Researcher: The target is a bacteriophage minor capsid protein: MNAEIVAQIIAGALHERPEFANVPIWEPTDEEKDGDTALLVNVTGADEIIPGNYTYKISGEIMYRQRSAEADPSGLVLDITAFSQACAEVMRALIGRSNGPDDPAAWVVLGAELSPAIPGTSETYMVYKCAYELFIQF

The starting minibinder is: SDRERFRRTAERIVEFLMPAPPRRERLAASLGVDPDDPASDDAFAEYYSEILGEISADELREAFRRFRRR

A model of the two together, with the target as the first chain:
């Protein structure tokens, strides 16, 4: 089982939202230029709920970096409440999603939980972070 | 609507489980039920409803019944 597929699933679902459709999702090893708006989706843990049943709780974070209104006064700034709501809607939309039963790497999302977004510590950027847990069966 | 979304989700879960003997057999073993006995659908429905939270065991039982009528 490759837990990183969950990050890909969430990233794809984020891009279905108008708020995020044109926001690049960077890889953990990629470098982003200062000031660019970007998303990061990672996986921080994977726990099998029942051994041998291939049902997992996958933990991770959705992080959003946005230029501050001071750095780009003409830019639209997504506030933390709107970000948190959009991410929660993305996670809810994943429940029941599947890539099909006949795929050798088949999966179905059984559940999703999201902690409300918290602000990051950056003074230069607006940084928001949501912790997620996603329940998935292979 | 929420009710229609829940119904479609239950259907997708059943379609993920039932056509795949290895998945059905693993879950049945974990739950202590017979994977080939239609009565075991009740145990499967309870298992998934506990994980899903918003989708009731009754919605899952109905999805299993619909699958078996195909």
């Amino acid at each position: 089982m490759n837990a990183e597929i969950v990050a890909q699933i969430i990233a794809g679902a984020l891009h279905e939202r108008p708020e995020f459709a044109n926001v690049p999702i960077w890889e953990p090893t990629d470098e982003e230029k200062d000031g660019d708006t970007a998303l990061l989706v990672n996986v921080t843990g994977a726990d099998e709920i029942i051994p041998g049943n291939y049902t997992y709780k996958i933990s991770g974070e959705i992080m959003y970096r946005q230029r501050s209104a001071e750095a780009d006064p003409s830019g639209l700034v997504l506030d933390i409440t709107a970000f948190s709501q959009a991410c929660a809607e993305v996670m809810r939309a994943l429940i029941g999603r599947s890539n099909g039963p006949d795929d050798p790497a088949a999966w179905v999302v059984l559940g999703a939980e999201l902690s409300p977004a918290i602000p990051g510590t950056s003074e230069t950027y607006m940084v928001y972070k949501c912790a997620y847990e996603l329940f998935i069966q292979f | 609507s929420d009710r229609e979304r829940f119904r479609r989700t239950a259907e997708r879960i059943v379609e993920f489980l039932m056509p795949a003997p290895p998945r059905r057999e693993r879950l049945a073993a974990s739950l202590g039920v017979d994977p080939d006995d239609p009565a075991s659908d009740d145990a499967f429905a309870e298992y998934y409803s506990e994980i899903l939270g918003e989708i009731s065991a009754d919605e899952l039982r109905e999805a299993f019944r619909r699958f078996r009528r195909r």

Modeller: All structures and binding effects here are computed predictions, not measurements.

Researcher: Compared with the starting binder, does the D2E+T9A mutant bind better?

Modeller: Yes, predicted binding improves. Both edits lie in helix 1. Asp2 had no steady contact, whereas the longer Glu2 forms a salt bridge with target Arg92. Ala9 packs against target Ile95, as Thr9 did. Either edit could be responsible, and this mutant becomes the current lead.

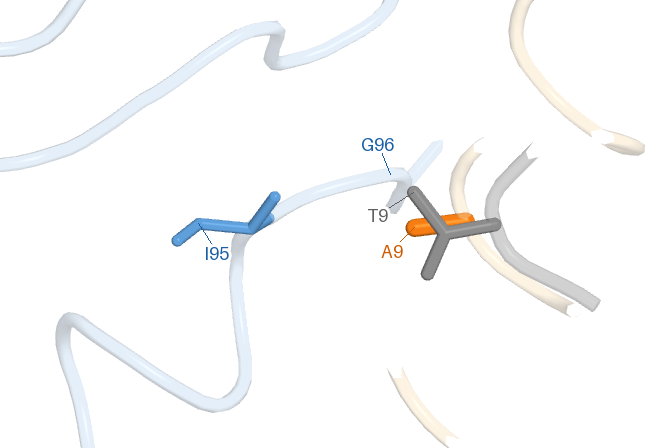
T9A beside target Ile95 and Gly96, with the old side chain gray, the new one orange and target residues blue. Here and below, any dashes link polar atoms that lie close in one sampled model; only those that persist from model to model count as bonds in the text.

Researcher: Suppose we introduce R23V+L52F. What happens to binding?

Modeller: Predicted binding falls sharply, with no reliable pose. Arg23 in helix 2 only grazed the target around Pro101, while Leu52 in helix 3 rested against target Leu110. Phenylalanine may crowd that spot, though losing the arginine could also matter.

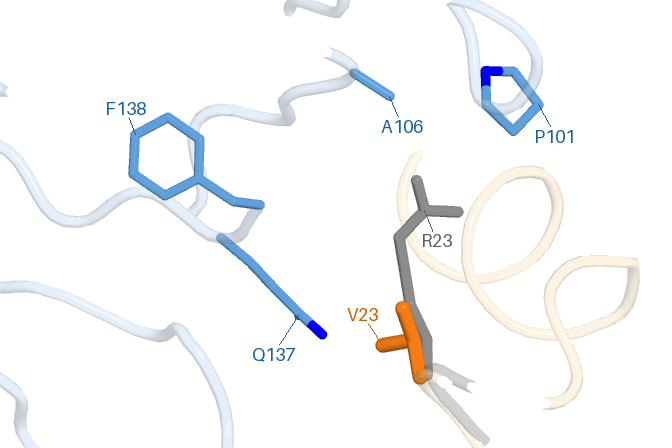
R23V overlaid on the lead's pose, near target Pro101, Ala106, Gln137 and Phe138.

Researcher: How does A9F+F16L+L52Y affect binding strength?

Modeller: Modelled strength drops greatly, and placement becomes uncertain. Large rings replace Ala9 and Leu52, which met target Ile95 and Leu110. Helix 1 also loses the Phe16 ring, which covered target Ala106, Trp107 and Val108. Any of these could spoil the fit.

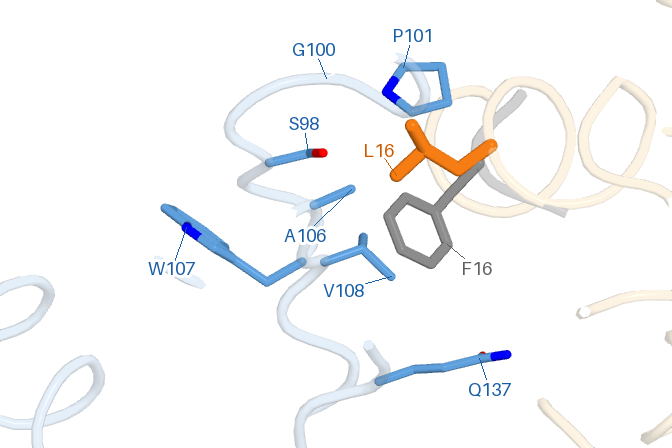
F16L overlaid on the lead's pose, near target Pro101, Trp107, Val108 and Gln137.

Researcher: Does E15P+I55V improve on the current lead?

Modeller: No, predicted binding declines steeply, leaving no trustworthy pose. Glu15 only brushed target Pro101, but proline lacks a backbone NH and may disrupt helix 1. Valine also shortens loop residue Ile55, which touched target Ile95.

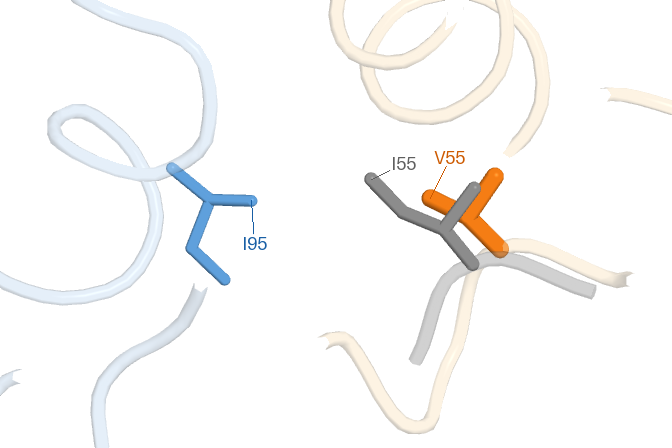
I55V beside target Ile95.

Researcher: What happens with F16A+S30D+Y48H?

Modeller: Binding is expected to decrease greatly, and the pose is unresolved. Alanine removes Phe16's broad packing. Ser30 in helix 2 hydrogen-bonded to target Asn53, while Tyr48 in helix 3 packed against target Leu110 and bonded to Gln137. With all three altered, the cause is unclear.

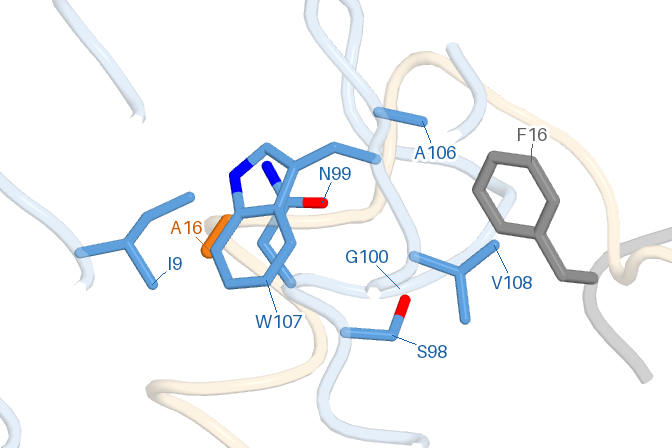
F16A overlaid on the lead's pose, near target Ala106, Trp107 and Val108.

Researcher: What is the impact of A9S+R12E?

Modeller: Computed binding weakens severely, with no dependable pose. Serine puts a hydroxyl where Ala9 met the hydrophobic target Ile95. Arg12, a helical turn along, lay against target Gly96, and reversing its charge may also hurt.

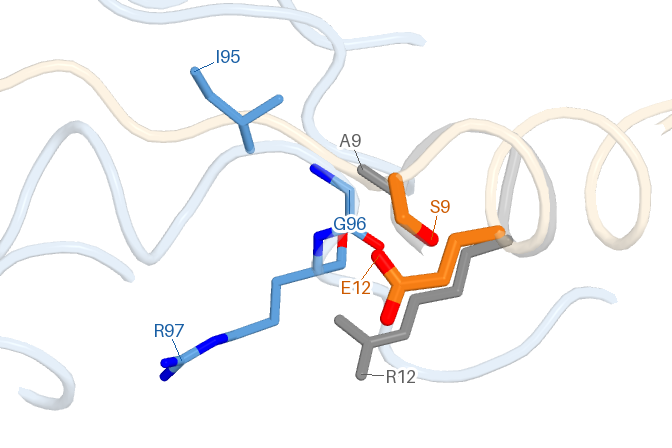
A9S+R12E overlaid on the lead's pose, near target Ile95, Gly96 and Arg97.

Researcher: Is L27R+Y48G better than the current lead?

Modeller: No, it is predicted to bind far worse and cannot be placed reliably. Leu27 in helix 2 touched target Asn53 and bonded to it through the backbone. Glycine removes Tyr48's means of reaching target Leu110 and Gln137 and may loosen helix 3, though the new arginine could contribute.

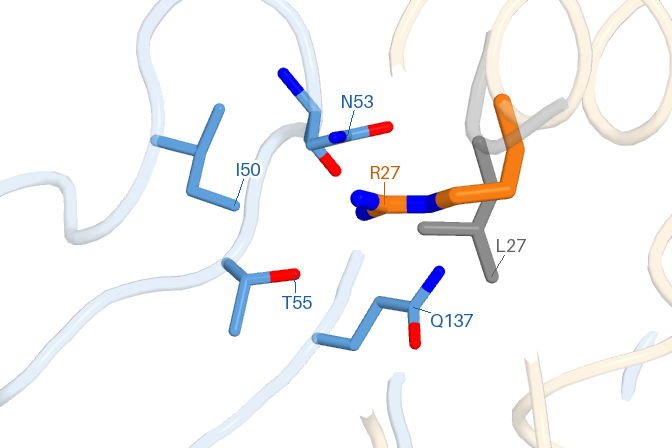
L27R overlaid on the lead's pose, near target Ile50, Asn53, Thr55 and Gln137.

Researcher: If we introduce E2Y+A9Q, what happens?

Modeller: Predicted binding plunges, and no convincing pose emerges. Tyrosine cannot replace Glu2's salt bridge to target Arg92, and glutamine brings a longer, polar side chain to Ala9's spot against target Ile95.

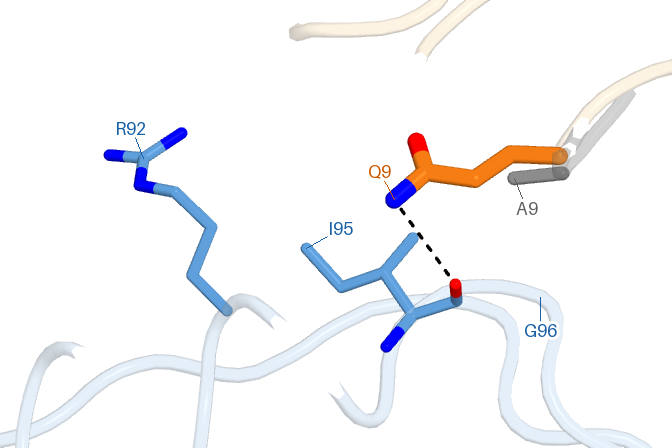
A9Q beside target Arg92, Ile95 and Gly96.

Researcher: What does A9I+R26F do to binding strength?

Modeller: Modelled strength falls a long way, without a clear pose. Branched isoleucine may be too bulky beside target Ile95. Arg26 in helix 2 lay against target Tyr54, and phenylalanine lacks its charge and flexibility.

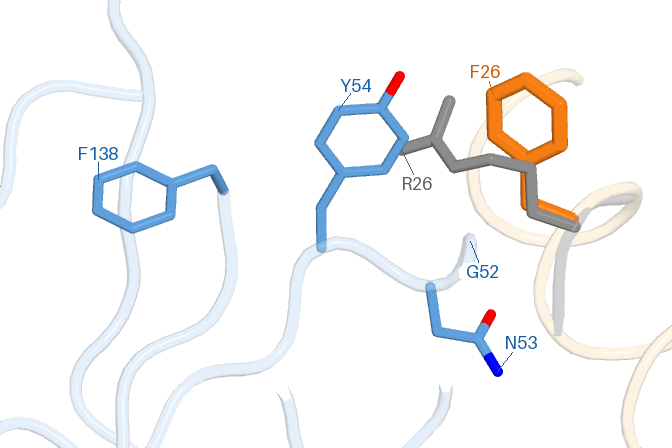
R26F overlaid on the lead's pose, near target Asn53, Tyr54 and Phe138.

Researcher: Does F6I+F16H bind better than the current lead?

Modeller: No, predicted binding declines. Phe6 in helix 1 packed against target Arg92 and Ile95, whereas Ile6 makes no steady contact. His16 keeps much of Phe16's packing, losing target Pro101 and Phe138 but adding a hydrogen bond to the Gln137 backbone. Their separate effects are unknown.

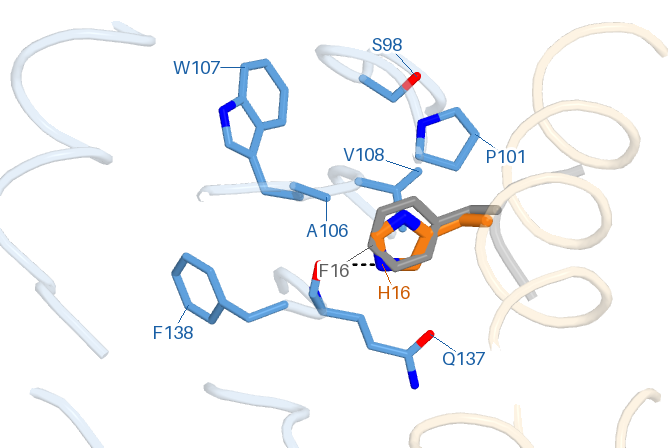
F16H beside target Pro101, Trp107, Val108, Gln137 and Phe138.

Researcher: And what happens with F6I+F16Y?

Modeller: Expected binding decreases, and the pose is uncertain. The Phe6 ring is again removed, while tyrosine adds a hydroxyl to the ring that met target Trp107 and Val108. The shared F6I is a suspect, but no mutant isolates it.

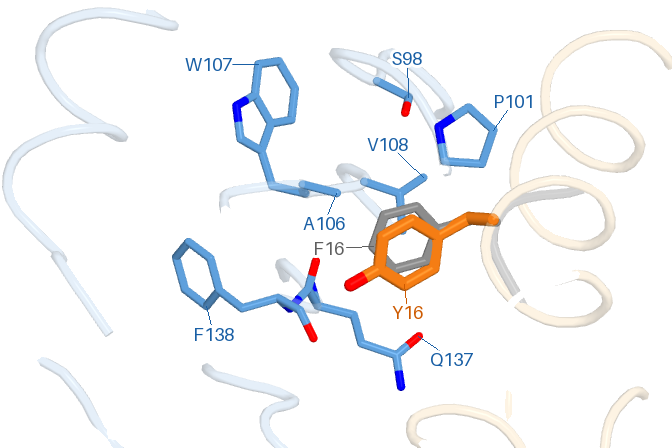
F16Y beside target Pro101, Trp107, Val108, Gln137 and Phe138.

Researcher: How does L17F+L27N affect binding?

Modeller: Predicted strength increases. Leu17 in helix 1 had no steady contact, but the larger Phe17 reaches target Val108, Leu110 and Gln137. Asn27 offers target Asn53 a side-chain hydrogen bond in place of Leu27's packing and backbone bond. Both edits enter the current lead.

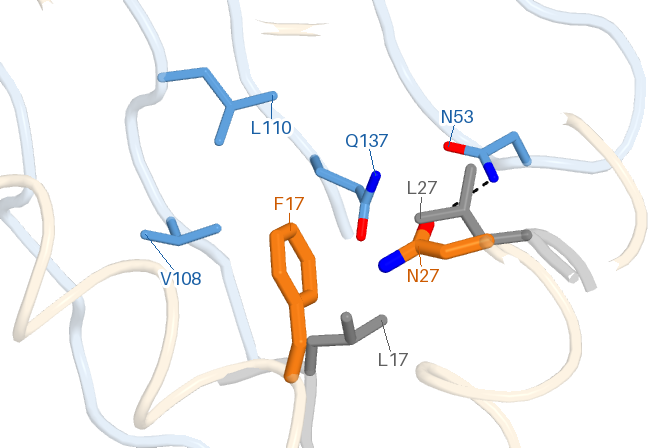
L17F+L27N beside target Asn53, Val108, Leu110 and Gln137.

Researcher: Does F6I+I13V improve on that?

Modeller: No, computed binding is much worse. Phe6 only skimmed target Arg92 and Ile95 in this lead, and Ile6 has no lasting contact. In the same helix, Val13 keeps Ile13's contact with target Leu110 but loses Gly96. These modest changes do not fully explain so large a drop.

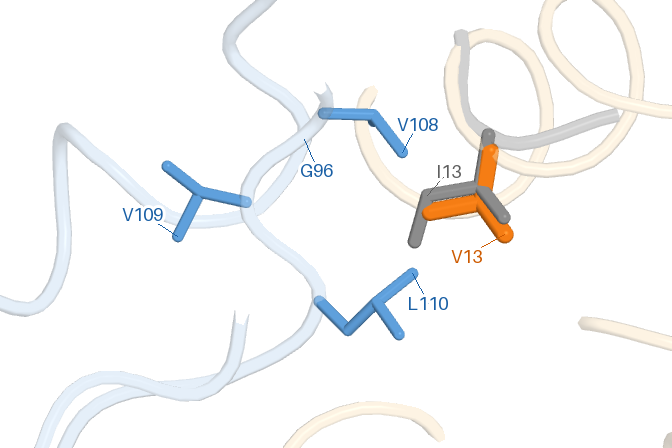
I13V beside target Gly96, Val108 and Leu110.

Researcher: Suppose we introduce F16H+P19G. What follows?

Modeller: Predicted binding increases greatly, making this the current lead. His16 gives up target Ser98 and Pro101, keeps Ala106, Trp107 and Val108, and adds packing and a hydrogen bond to the backbone at Gln137. Neither Pro19 nor Gly19 contacts the target steadily, though glycine may relax the end of helix 1. F16H lost ground alongside F6I, so its accompanying edits or background evidently matter.

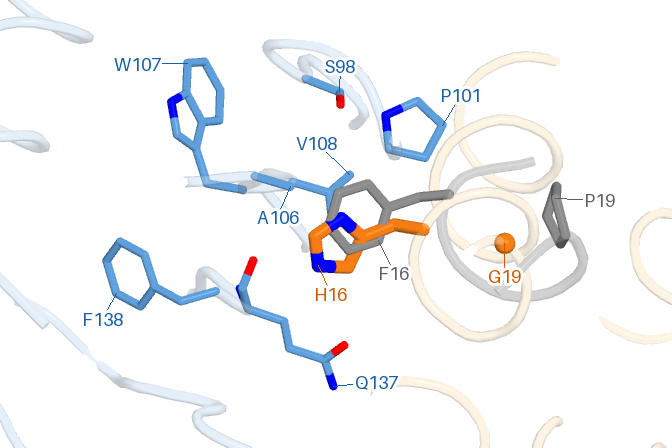
F16H+P19G near target Ala106, Trp107, Val108 and Gln137.

Researcher: What is the impact of F17L+Y47V+E62A?

Modeller: Modelled strength rises, and all three join the current lead. Phe17 packed against target Leu110 and Gln137, whereas the restored Leu17 just grazes Gln137. Val47 in helix 3 meets target Ile50, as Tyr47 did. Position 62 in helix 4 has no steady contact either way. The gain may be indirect: binder His16 adds a hydrogen bond to target Gln137, and binder Arg26 and Ser30 bond to target Asn53, though Asn27 stops doing so.

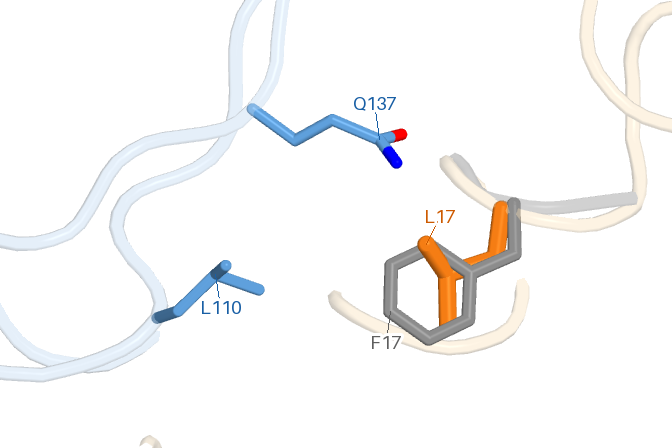
F17L beside target Leu110 and Gln137.

Researcher: Does A9T+I51V bind better than the current lead?

Modeller: No, predicted binding declines. Thr9 still meets target Ile95, and Val51 in helix 3 keeps Ile51's target partners Ile49, Leu110 and Phe135. However, binder Phe6 loses target Ile95 and binder Ile13 loses target Gly96, suggesting a slightly shifted fit.

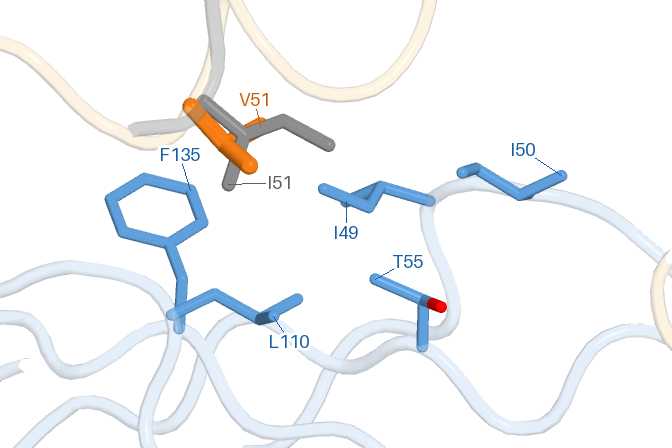
I51V beside target Ile49, Leu110 and Phe135.

Researcher: Which design is best overall?

Modeller: The one carrying D2E+T9A+F16H+P19G+L27N+Y47V+E62A. It has a confidently modelled interface and is predicted to bind far better than the start: SERERFRRAAERIVEHLMGAPPRRERNAASLGVDPDDPASDDAFAEVYSEILGEISADELRAAFRRFRRR

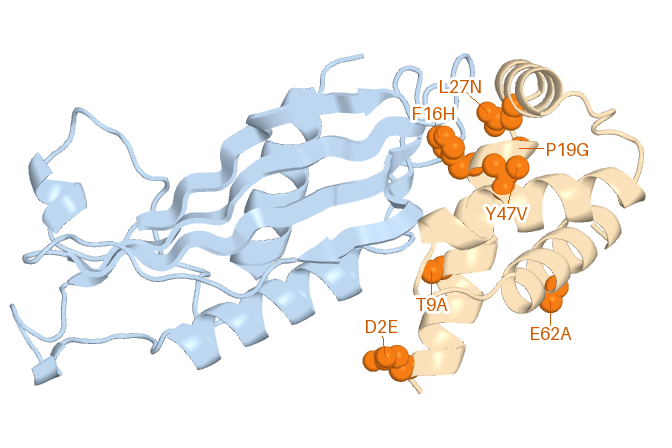
The final complex, with the target pale blue, the binder pale orange and side chains that differ from the start as orange spheres.

Researcher: What does this target want from a binder?

Modeller: The predictions favor hydrophobic packing bordered by polar contacts, though edits always came in groups, so individual preferences are inferences. Binder Phe6, a small Ala9 and Ile55 meet target Ile95. Binder Ile13, Tyr48, Ile51 and Leu52 gather around target Leu110, and valine suffices at binder position 47 against target Ile50.

At binder position 16, the favored histidine both packs against target Trp107 and Val108 and hydrogen-bonds to Gln137, with glycine at binder position 19. Around the edges, acidic binder Glu2 and Glu54 pair with target Arg92. Binder Arg12 bonds to the backbone of target Gly96, while binder Arg26, Asn27, Ser30 and Tyr48 supply hydrogen bonds to target Asn53 or Gln137.

The predictions argue against anything larger or more polar than alanine at binder position 9, aromatic rings at 52 and proline at 15. They also discourage replacing Phe6, Arg12, Arg26 or Tyr48, or trimming the isoleucines at 13, 51 and 55 to valine.